# Tuning an antibody against SdhE

A tyrosine sits on a loop of SdhE, an FAD assembly factor from Gammaproteobacteria, just where the two chains of an antibody Fv meet it. Beside it, the target's helices present a hydrophobic patch of tryptophan, methionine and leucine, bordered by charged residues.

The target: MDDAILLKKLRWRCRRGMRELDQLFEHYLDHEWAAAPTEEREVFLFLLDCEDDKLWRWFMGYEECPHAHAVPLLDRIRALKA

The starting Fv: VH: EVQLVQSGAEVKKPGESLKISCKGSGYDSSRLIIGWVRQMPGKGLEWMGIILIGSSITRYSPSFQGQVTISADKSITTAYLQWSSLKASDTAMYYCARNSVDVPGAGLNLWGQGTLVTVSS VL: DIVMTQTPLSSPVTLGQPASISCRSSQSLEDDKGKTLLSWLQQRPGQPPRLLIYEVSKRFSGVPDRFSGSGAGTDFTLKISRVEAEDVGVYYCMQHEHFPITFGGGTKVEIK

Every structure and effect described here comes from computed models and comparisons between them, with nothing measured. HC and LC mark the binder's heavy and light chains, each numbered sequentially, and residues without a chain label belong to the target. Each step mutates the template, meaning the best design so far.

1. HC I57 in CDR-H2 lies against target E20, Q23, L24 and H27, while HC N99 in CDR-H3 hydrogen-bonds to the M60 backbone and touches Y62. Does HC I57W/N99P make the modelled binder stick better? No, predicted binding is far worse. The variant cannot be placed reliably. Tryptophan may be too bulky, and proline cannot make asparagine's hydrogen bond, but their effects are not separated here.

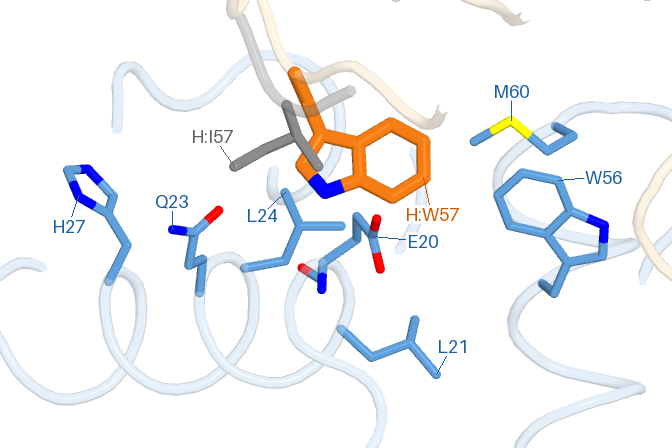
HC I57W near target E20, Q23, L24 and H27, with the old side chain gray, the new one orange and target residues blue. The close-ups each come from a single predicted structure, whose polar contacts are dashed; only those that persist from model to model count as bonds in the text.

2. Is the target predicted to be held less tightly after HC N99D, which changes only the amide contacting M60 and Y62? Yes, much less tightly. No dependable pose emerges. Aspartate has nearly the shape of asparagine, so the likely trouble is chemical: it gives up a hydrogen-bond donor and puts a charge beside the target's backbone.

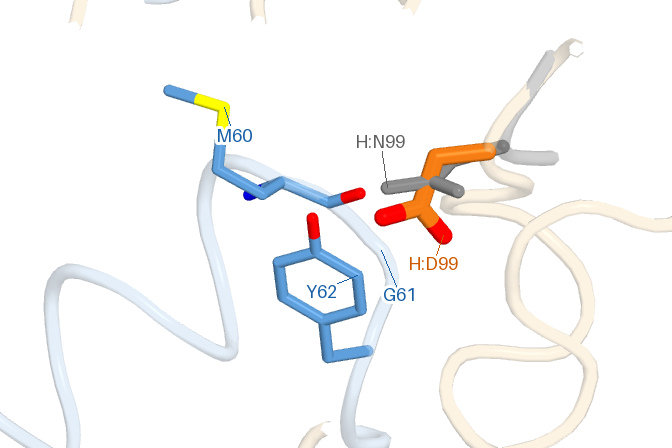
HC N99D laid onto the template's pose, with target M60, G61 and Y62.

3. HC L52 rests on target L24, M60 and R78, and the backbone of HC G105 hydrogen-bonds to that of G61 and Y62. Does HC L52I/G105I push predicted affinity up or down? Down. The model is unsure how this variant docks. A branched side chain in place of glycine could disturb CDR-H3, though either mutation might be responsible.

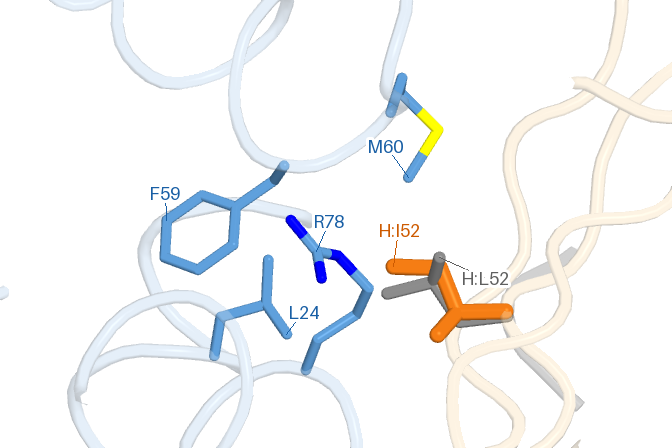
HC L52I among target L24, F59, M60 and R78.

4. HC R31 forms a salt bridge with target D75, close to the like charge of R78. HC R59 pairs with E20 and leans on M18 and W56. Does computed binding rise after HC R31K/R59S? No, it falls sharply, leaving no trustworthy pose. Lysine keeps its position's charge whereas serine loses both charge and reach, so HC R59S is the likelier, though unproven, cause.

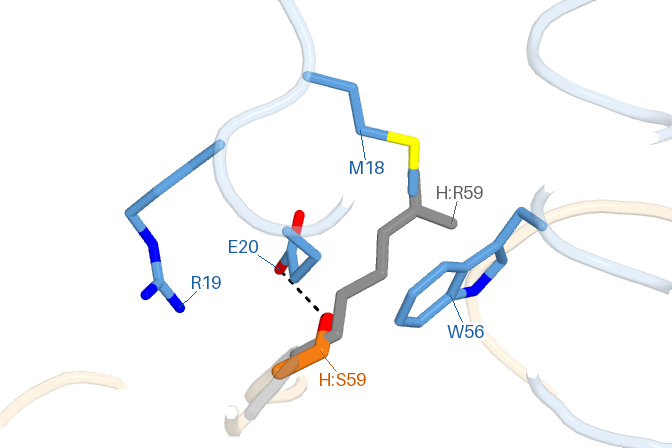
HC R59S beside target M18, E20 and W56.

5. HC S30 in CDR-H1 only grazes target R78 and A79. What is the effect of HC S30T? It is neutral in the prediction, and the template stays. Threonine settles against A79, but a small contact at the rim probably adds too little to matter.

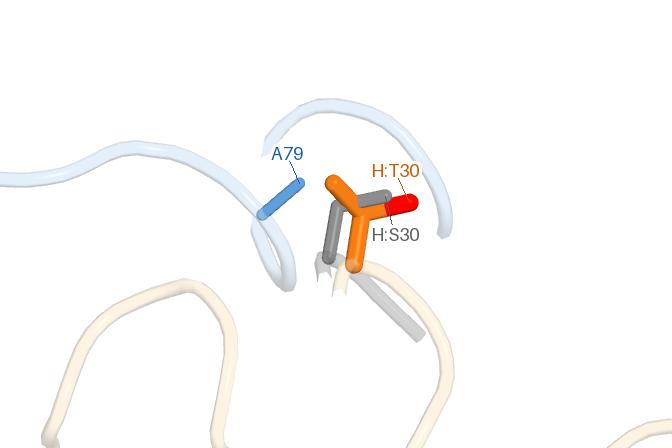
HC S30T next to target A79.

6. HC S55 in CDR-H2 skims target L24, H27 and the tail from R78 to A82. Is HC S55A expected to improve the grip? No, predicted binding stays roughly where it was, and serine is retained. The alanine backbone hydrogen-bonds to the R78 backbone, while HC L52 loses touch with L24. Gain and loss may cancel.

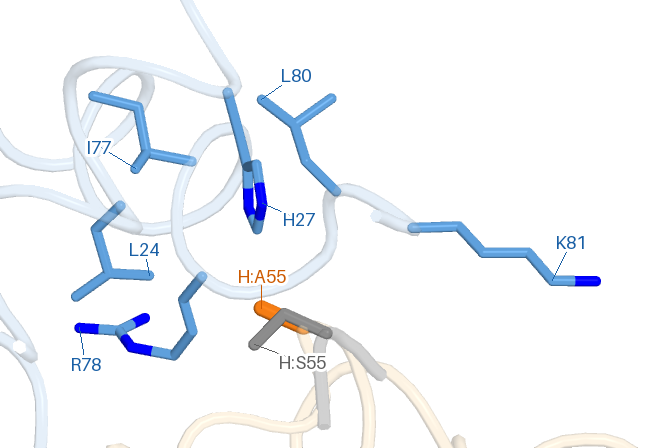
HC S55A with target L24, H27, R78 and L80.

7. HC T58 has only a glancing contact with target E20, and LC E97 in CDR-L3 hydrogen-bonds through its backbone to R57. Does the modelled hold loosen after HC T58A/LC E97L? No, it tightens, and this becomes the template. The alanine still hardly reaches E20, but the leucine keeps the backbone bond and also lies against R57, plausibly using the nonpolar part of that side chain. Elsewhere, HC I50 meets Y62, LC F99 meets W56, and LC D32 nears the like charge of E51. This step alone cannot divide the credit.

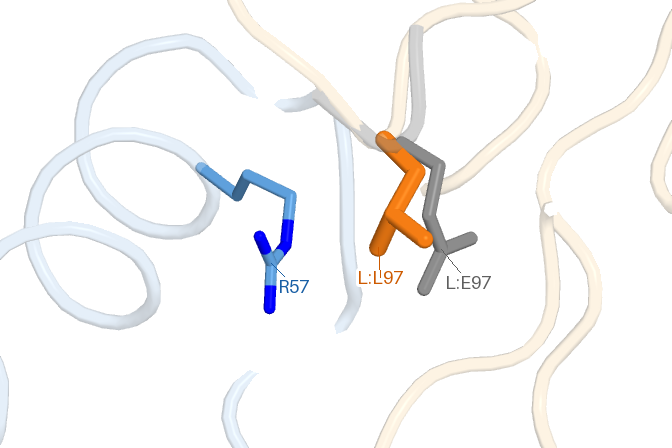
LC E97L beside target R57.

8. In the new template, HC I57 touches target E20, Q23 and L24. Which way does HC I57Q move predicted affinity? Far down. There is no reliable structure to inspect, but a flexible, polar amide is probably a poor substitute for a compact hydrophobic group against L24.

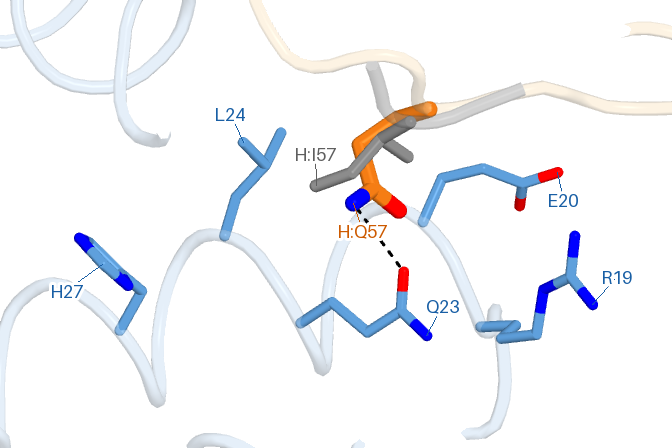
HC I57Q near target E20, Q23, L24 and H27.

9. HC N99 and LC H96 both touch target Y62, and the asparagine also bonds to the M60 backbone. Does predicted binding rise with HC N99H/LC H96R? No, it drops steeply, and the binder's placement becomes uncertain. Both replacements are larger, so crowding around Y62 is a reasonable guess.

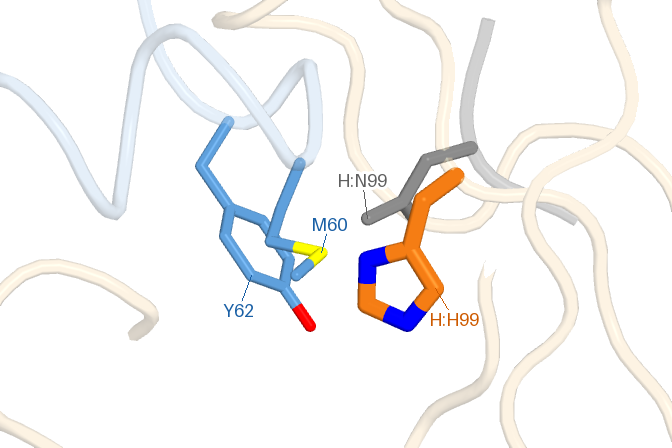
HC N99H laid onto the template's pose, with target M60 and Y62.

10. HC S30 brushes target A79, and HC L52 sits on L24, M60 and R78. How does HC S30R/L52I affect binding? The predicted effect is neutral, and neither mutation is kept. Arginine rests on A79, and isoleucine keeps leucine's partners. HC S55 gains a backbone bond to R78, but HC I33, HC I50 and LC F99 slip off R78, Y62 and W56, respectively. Since HC L52I is tolerated here, HC G105I looks the likelier problem in step 3.

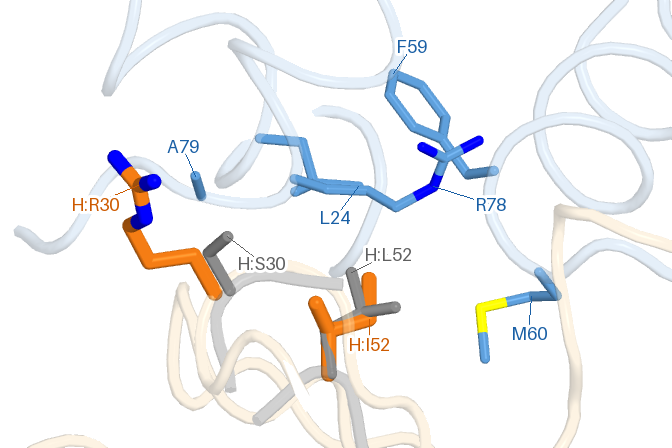
HC S30R/L52I with target L24, M60, R78 and A79.

11. HC R59 bridges to target E20 while touching M18 and W56, and HC V101 leans on R78. Does HC R59F/V101H make the modelled binder stick better? No, predicted binding is worse. Phenylalanine extends its contacts to L21, L24 and M60 but cannot form the salt bridge, and histidine finds no steady partner. New polar contacts appear elsewhere, including LC D31 with R57, while HC I33, I50 and I57 each lose some packing. The added hydrophobic contact apparently fails to cover the combined losses.

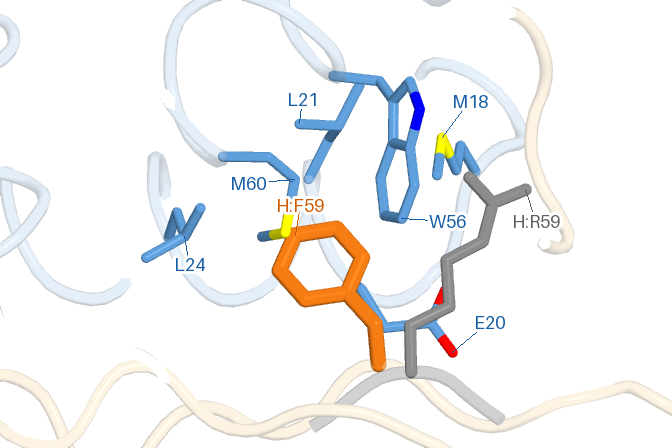
HC R59F among target M18, E20, L21, L24, W56 and M60.

12. LC K33 in CDR-L1 sits near another positive charge, target K54. Is the target expected to be bound less tightly after LC K33D? No, more tightly, so the mutation joins the template. Aspartate forms a salt bridge with K54, and turning repulsion into attraction seems to outweigh its closeness to the negative E63. Nearby, LC L37 takes over from HC P104 against E63, and LC H96 gains a hydrogen bond to the Y62 backbone as HC G105 loses its own.

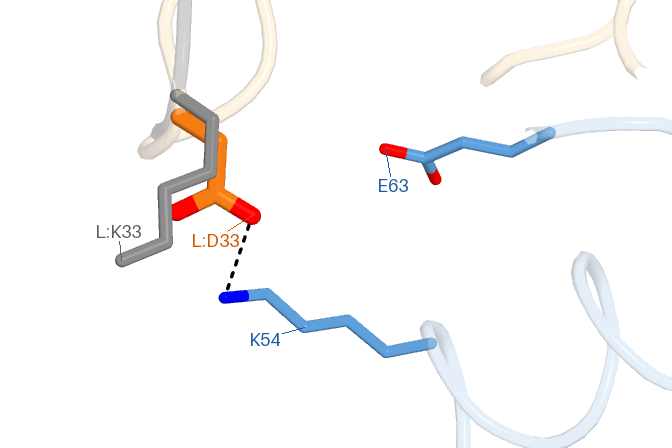
LC K33D with target K54 and E63.

13. HC N99 still bonds to the target's M60 backbone and touches Y62. Does HC N99Y send computed affinity up or down? Down, by a wide margin. The model settles on no convincing pose. A large aromatic ring probably cannot fit where the short amide reaches the backbone.

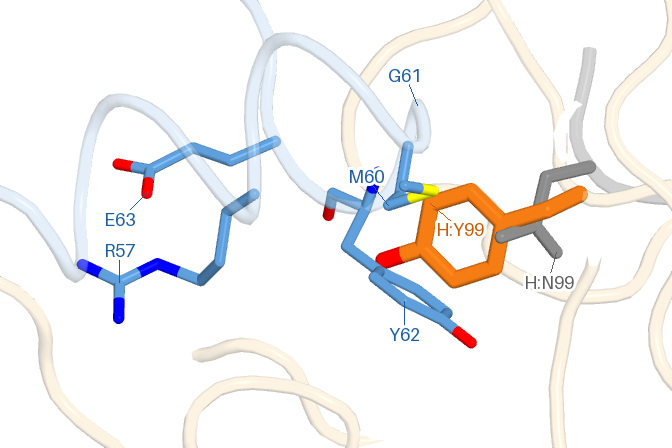
HC N99Y laid onto the template's pose, near target R57, M60, G61 and Y62.

14. HC S55 now hydrogen-bonds to the backbone of target R78, and HC I57 covers E20, Q23 and L24. Does predicted binding increase after HC S55Q/I57K? No, it falls a long way, and the docking is unresolved. Lysine might look like a partner for E20, but step 8 suggests that this position needs a nonpolar side chain. Replacing the serine may also contribute.

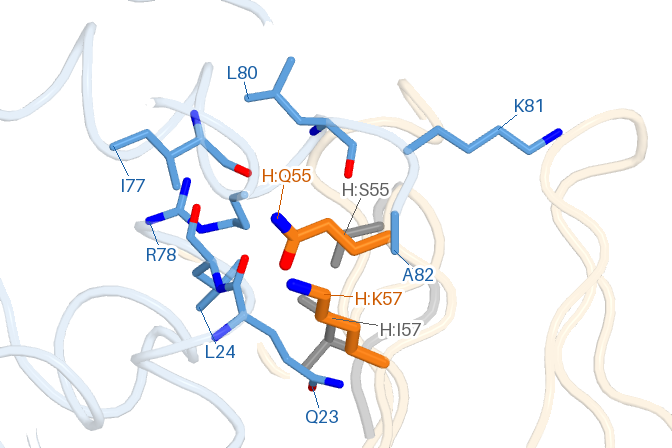
HC S55Q/I57K laid onto the template's pose, with target Q23, L24, R78 and L80.

15. LC L97 lies against target R57 and bonds to it through the backbone. What does LC L97Q do to binding? The prediction is unfavourable: binding suffers. Glutamine keeps the hydrogen bond but loses the packing, and contacts around Y62 and E63 rearrange. Even a new salt bridge from LC D31 to R57 does not compensate, which supports a role for leucine's nonpolar surface in step 7.

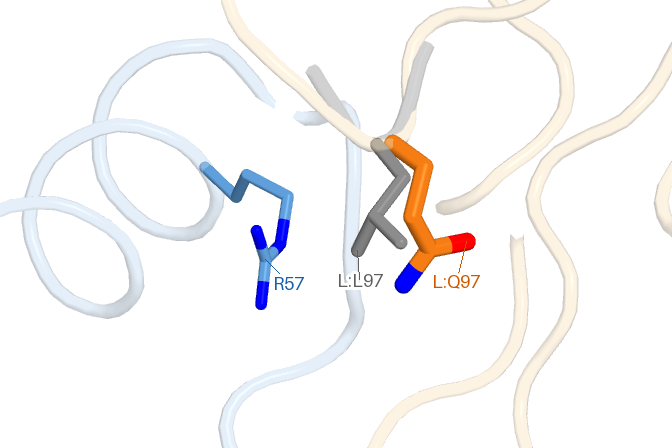
LC L97Q beside target R57.

16. LC I101 in CDR-L3 touches target Y62, as does HC N99 alongside its bond to M60. Does HC N99H/LC I101P improve the modelled grip? No, predicted binding is much worse. Histidine still meets Y62 but lacks the M60 hydrogen bond, and proline scarcely reaches Y62. HC I50 also loses W56, LC L37 loses E63, and LC H96 loses its bond to the Y62 backbone. The missing M60 bond would fit the other results at HC 99, although the mutations are not separated here.

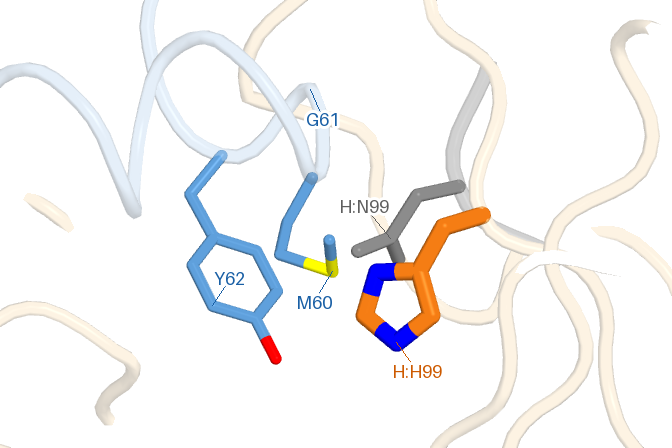
HC N99H with target M60, G61 and Y62.

17. HC G105 makes a backbone hydrogen bond to target G61. Is the computed hold weaker after HC G105P? No, it is about equally tight, and glycine stays. Proline trades that bond for packing against E63 and E64. HC W47 gains a hydrogen bond to Y62, while HC P104 loses E64 and framework HC K74 loses its bond to the A79 backbone. The exchange appears roughly even.

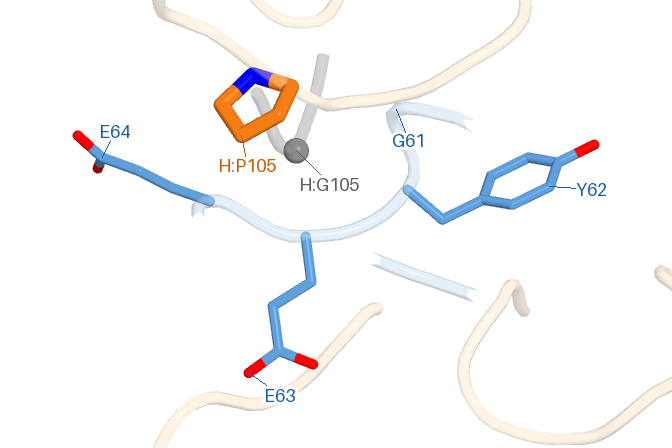
HC G105P along target G61, Y62, E63 and E64.

18. HC I57 contacts target E20, Q23 and L24, and LC I101 rests on Y62. Does HC I57V/LC I101P push predicted affinity up or down? Up, and both mutations enter the template. Valine keeps E20 and L24 while releasing Q23, and proline only grazes Y62. HC G105 regains its backbone bond to Y62, while LC H96 loses its bond there, HC I50 leaves Y62 and LC L37 leaves E63. These contacts do not clearly explain the gain. Proline's presence in an improved design does, however, point to HC N99H as the main liability in step 16.

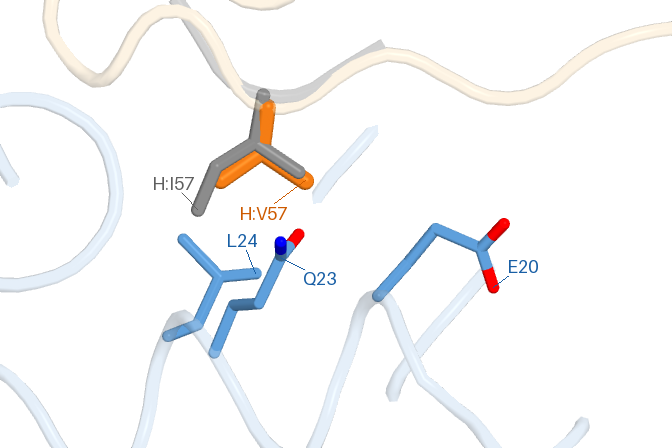
HC I57V against target E20, Q23 and L24.

The best design overall comes from step 18 and carries HC I57V/T58A with LC K33D/E97L/I101P. It is predicted to bind far better than the starting Fv, and its interface is modelled with confidence.

Its sequence: VH: EVQLVQSGAEVKKPGESLKISCKGSGYDSSRLIIGWVRQMPGKGLEWMGIILIGSSVARYSPSFQGQVTISADKSITTAYLQWSSLKASDTAMYYCARNSVDVPGAGLNLWGQGTLVTVSS VL: DIVMTQTPLSSPVTLGQPASISCRSSQSLEDDDGKTLLSWLQQRPGQPPRLLIYEVSKRFSGVPDRFSGSGAGTDFTLKISRVEAEDVGVYYCMQHLHFPPTFGGGTKVEIK

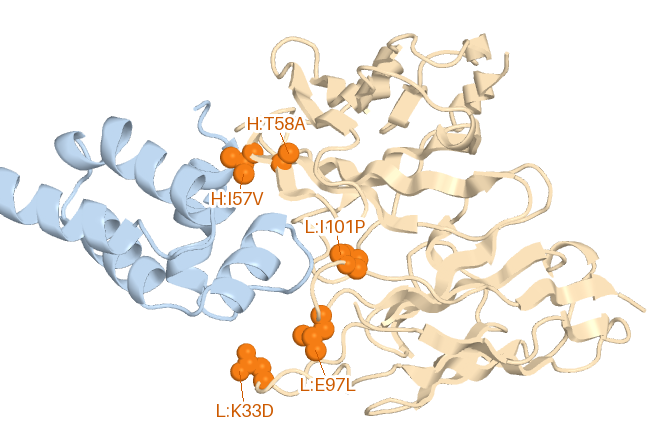
The whole final complex, with the target pale blue, the binder pale orange and side chains that differ from the start as orange spheres.

What does SdhE want from a binder? At the centre, the predictions favour asparagine at HC 99, a small neutral amide that bonds to the target's M60 backbone beside Y62. Every variant that replaces it fares far worse. They also favour compact aliphatic residues over L24, W56 and M60, supplied by HC I33, I50, L52 and valine or isoleucine at HC 57.

Around that core, the favoured designs match the target's charges: HC R59 with E20, HC R31 with D75, and LC D31 and D33 with K54. Target R57 is instead well served by a nonpolar neighbour, leucine at LC 97. The changes tried at HC 30, alanine at HC 55 and proline at HC 105 make little predicted difference. The models argue against charge or bulk at HC 99, polar side chains at HC 57, glutamine at LC 97, a positive charge facing K54 and, less certainly, giving up the arginine that pairs with E20.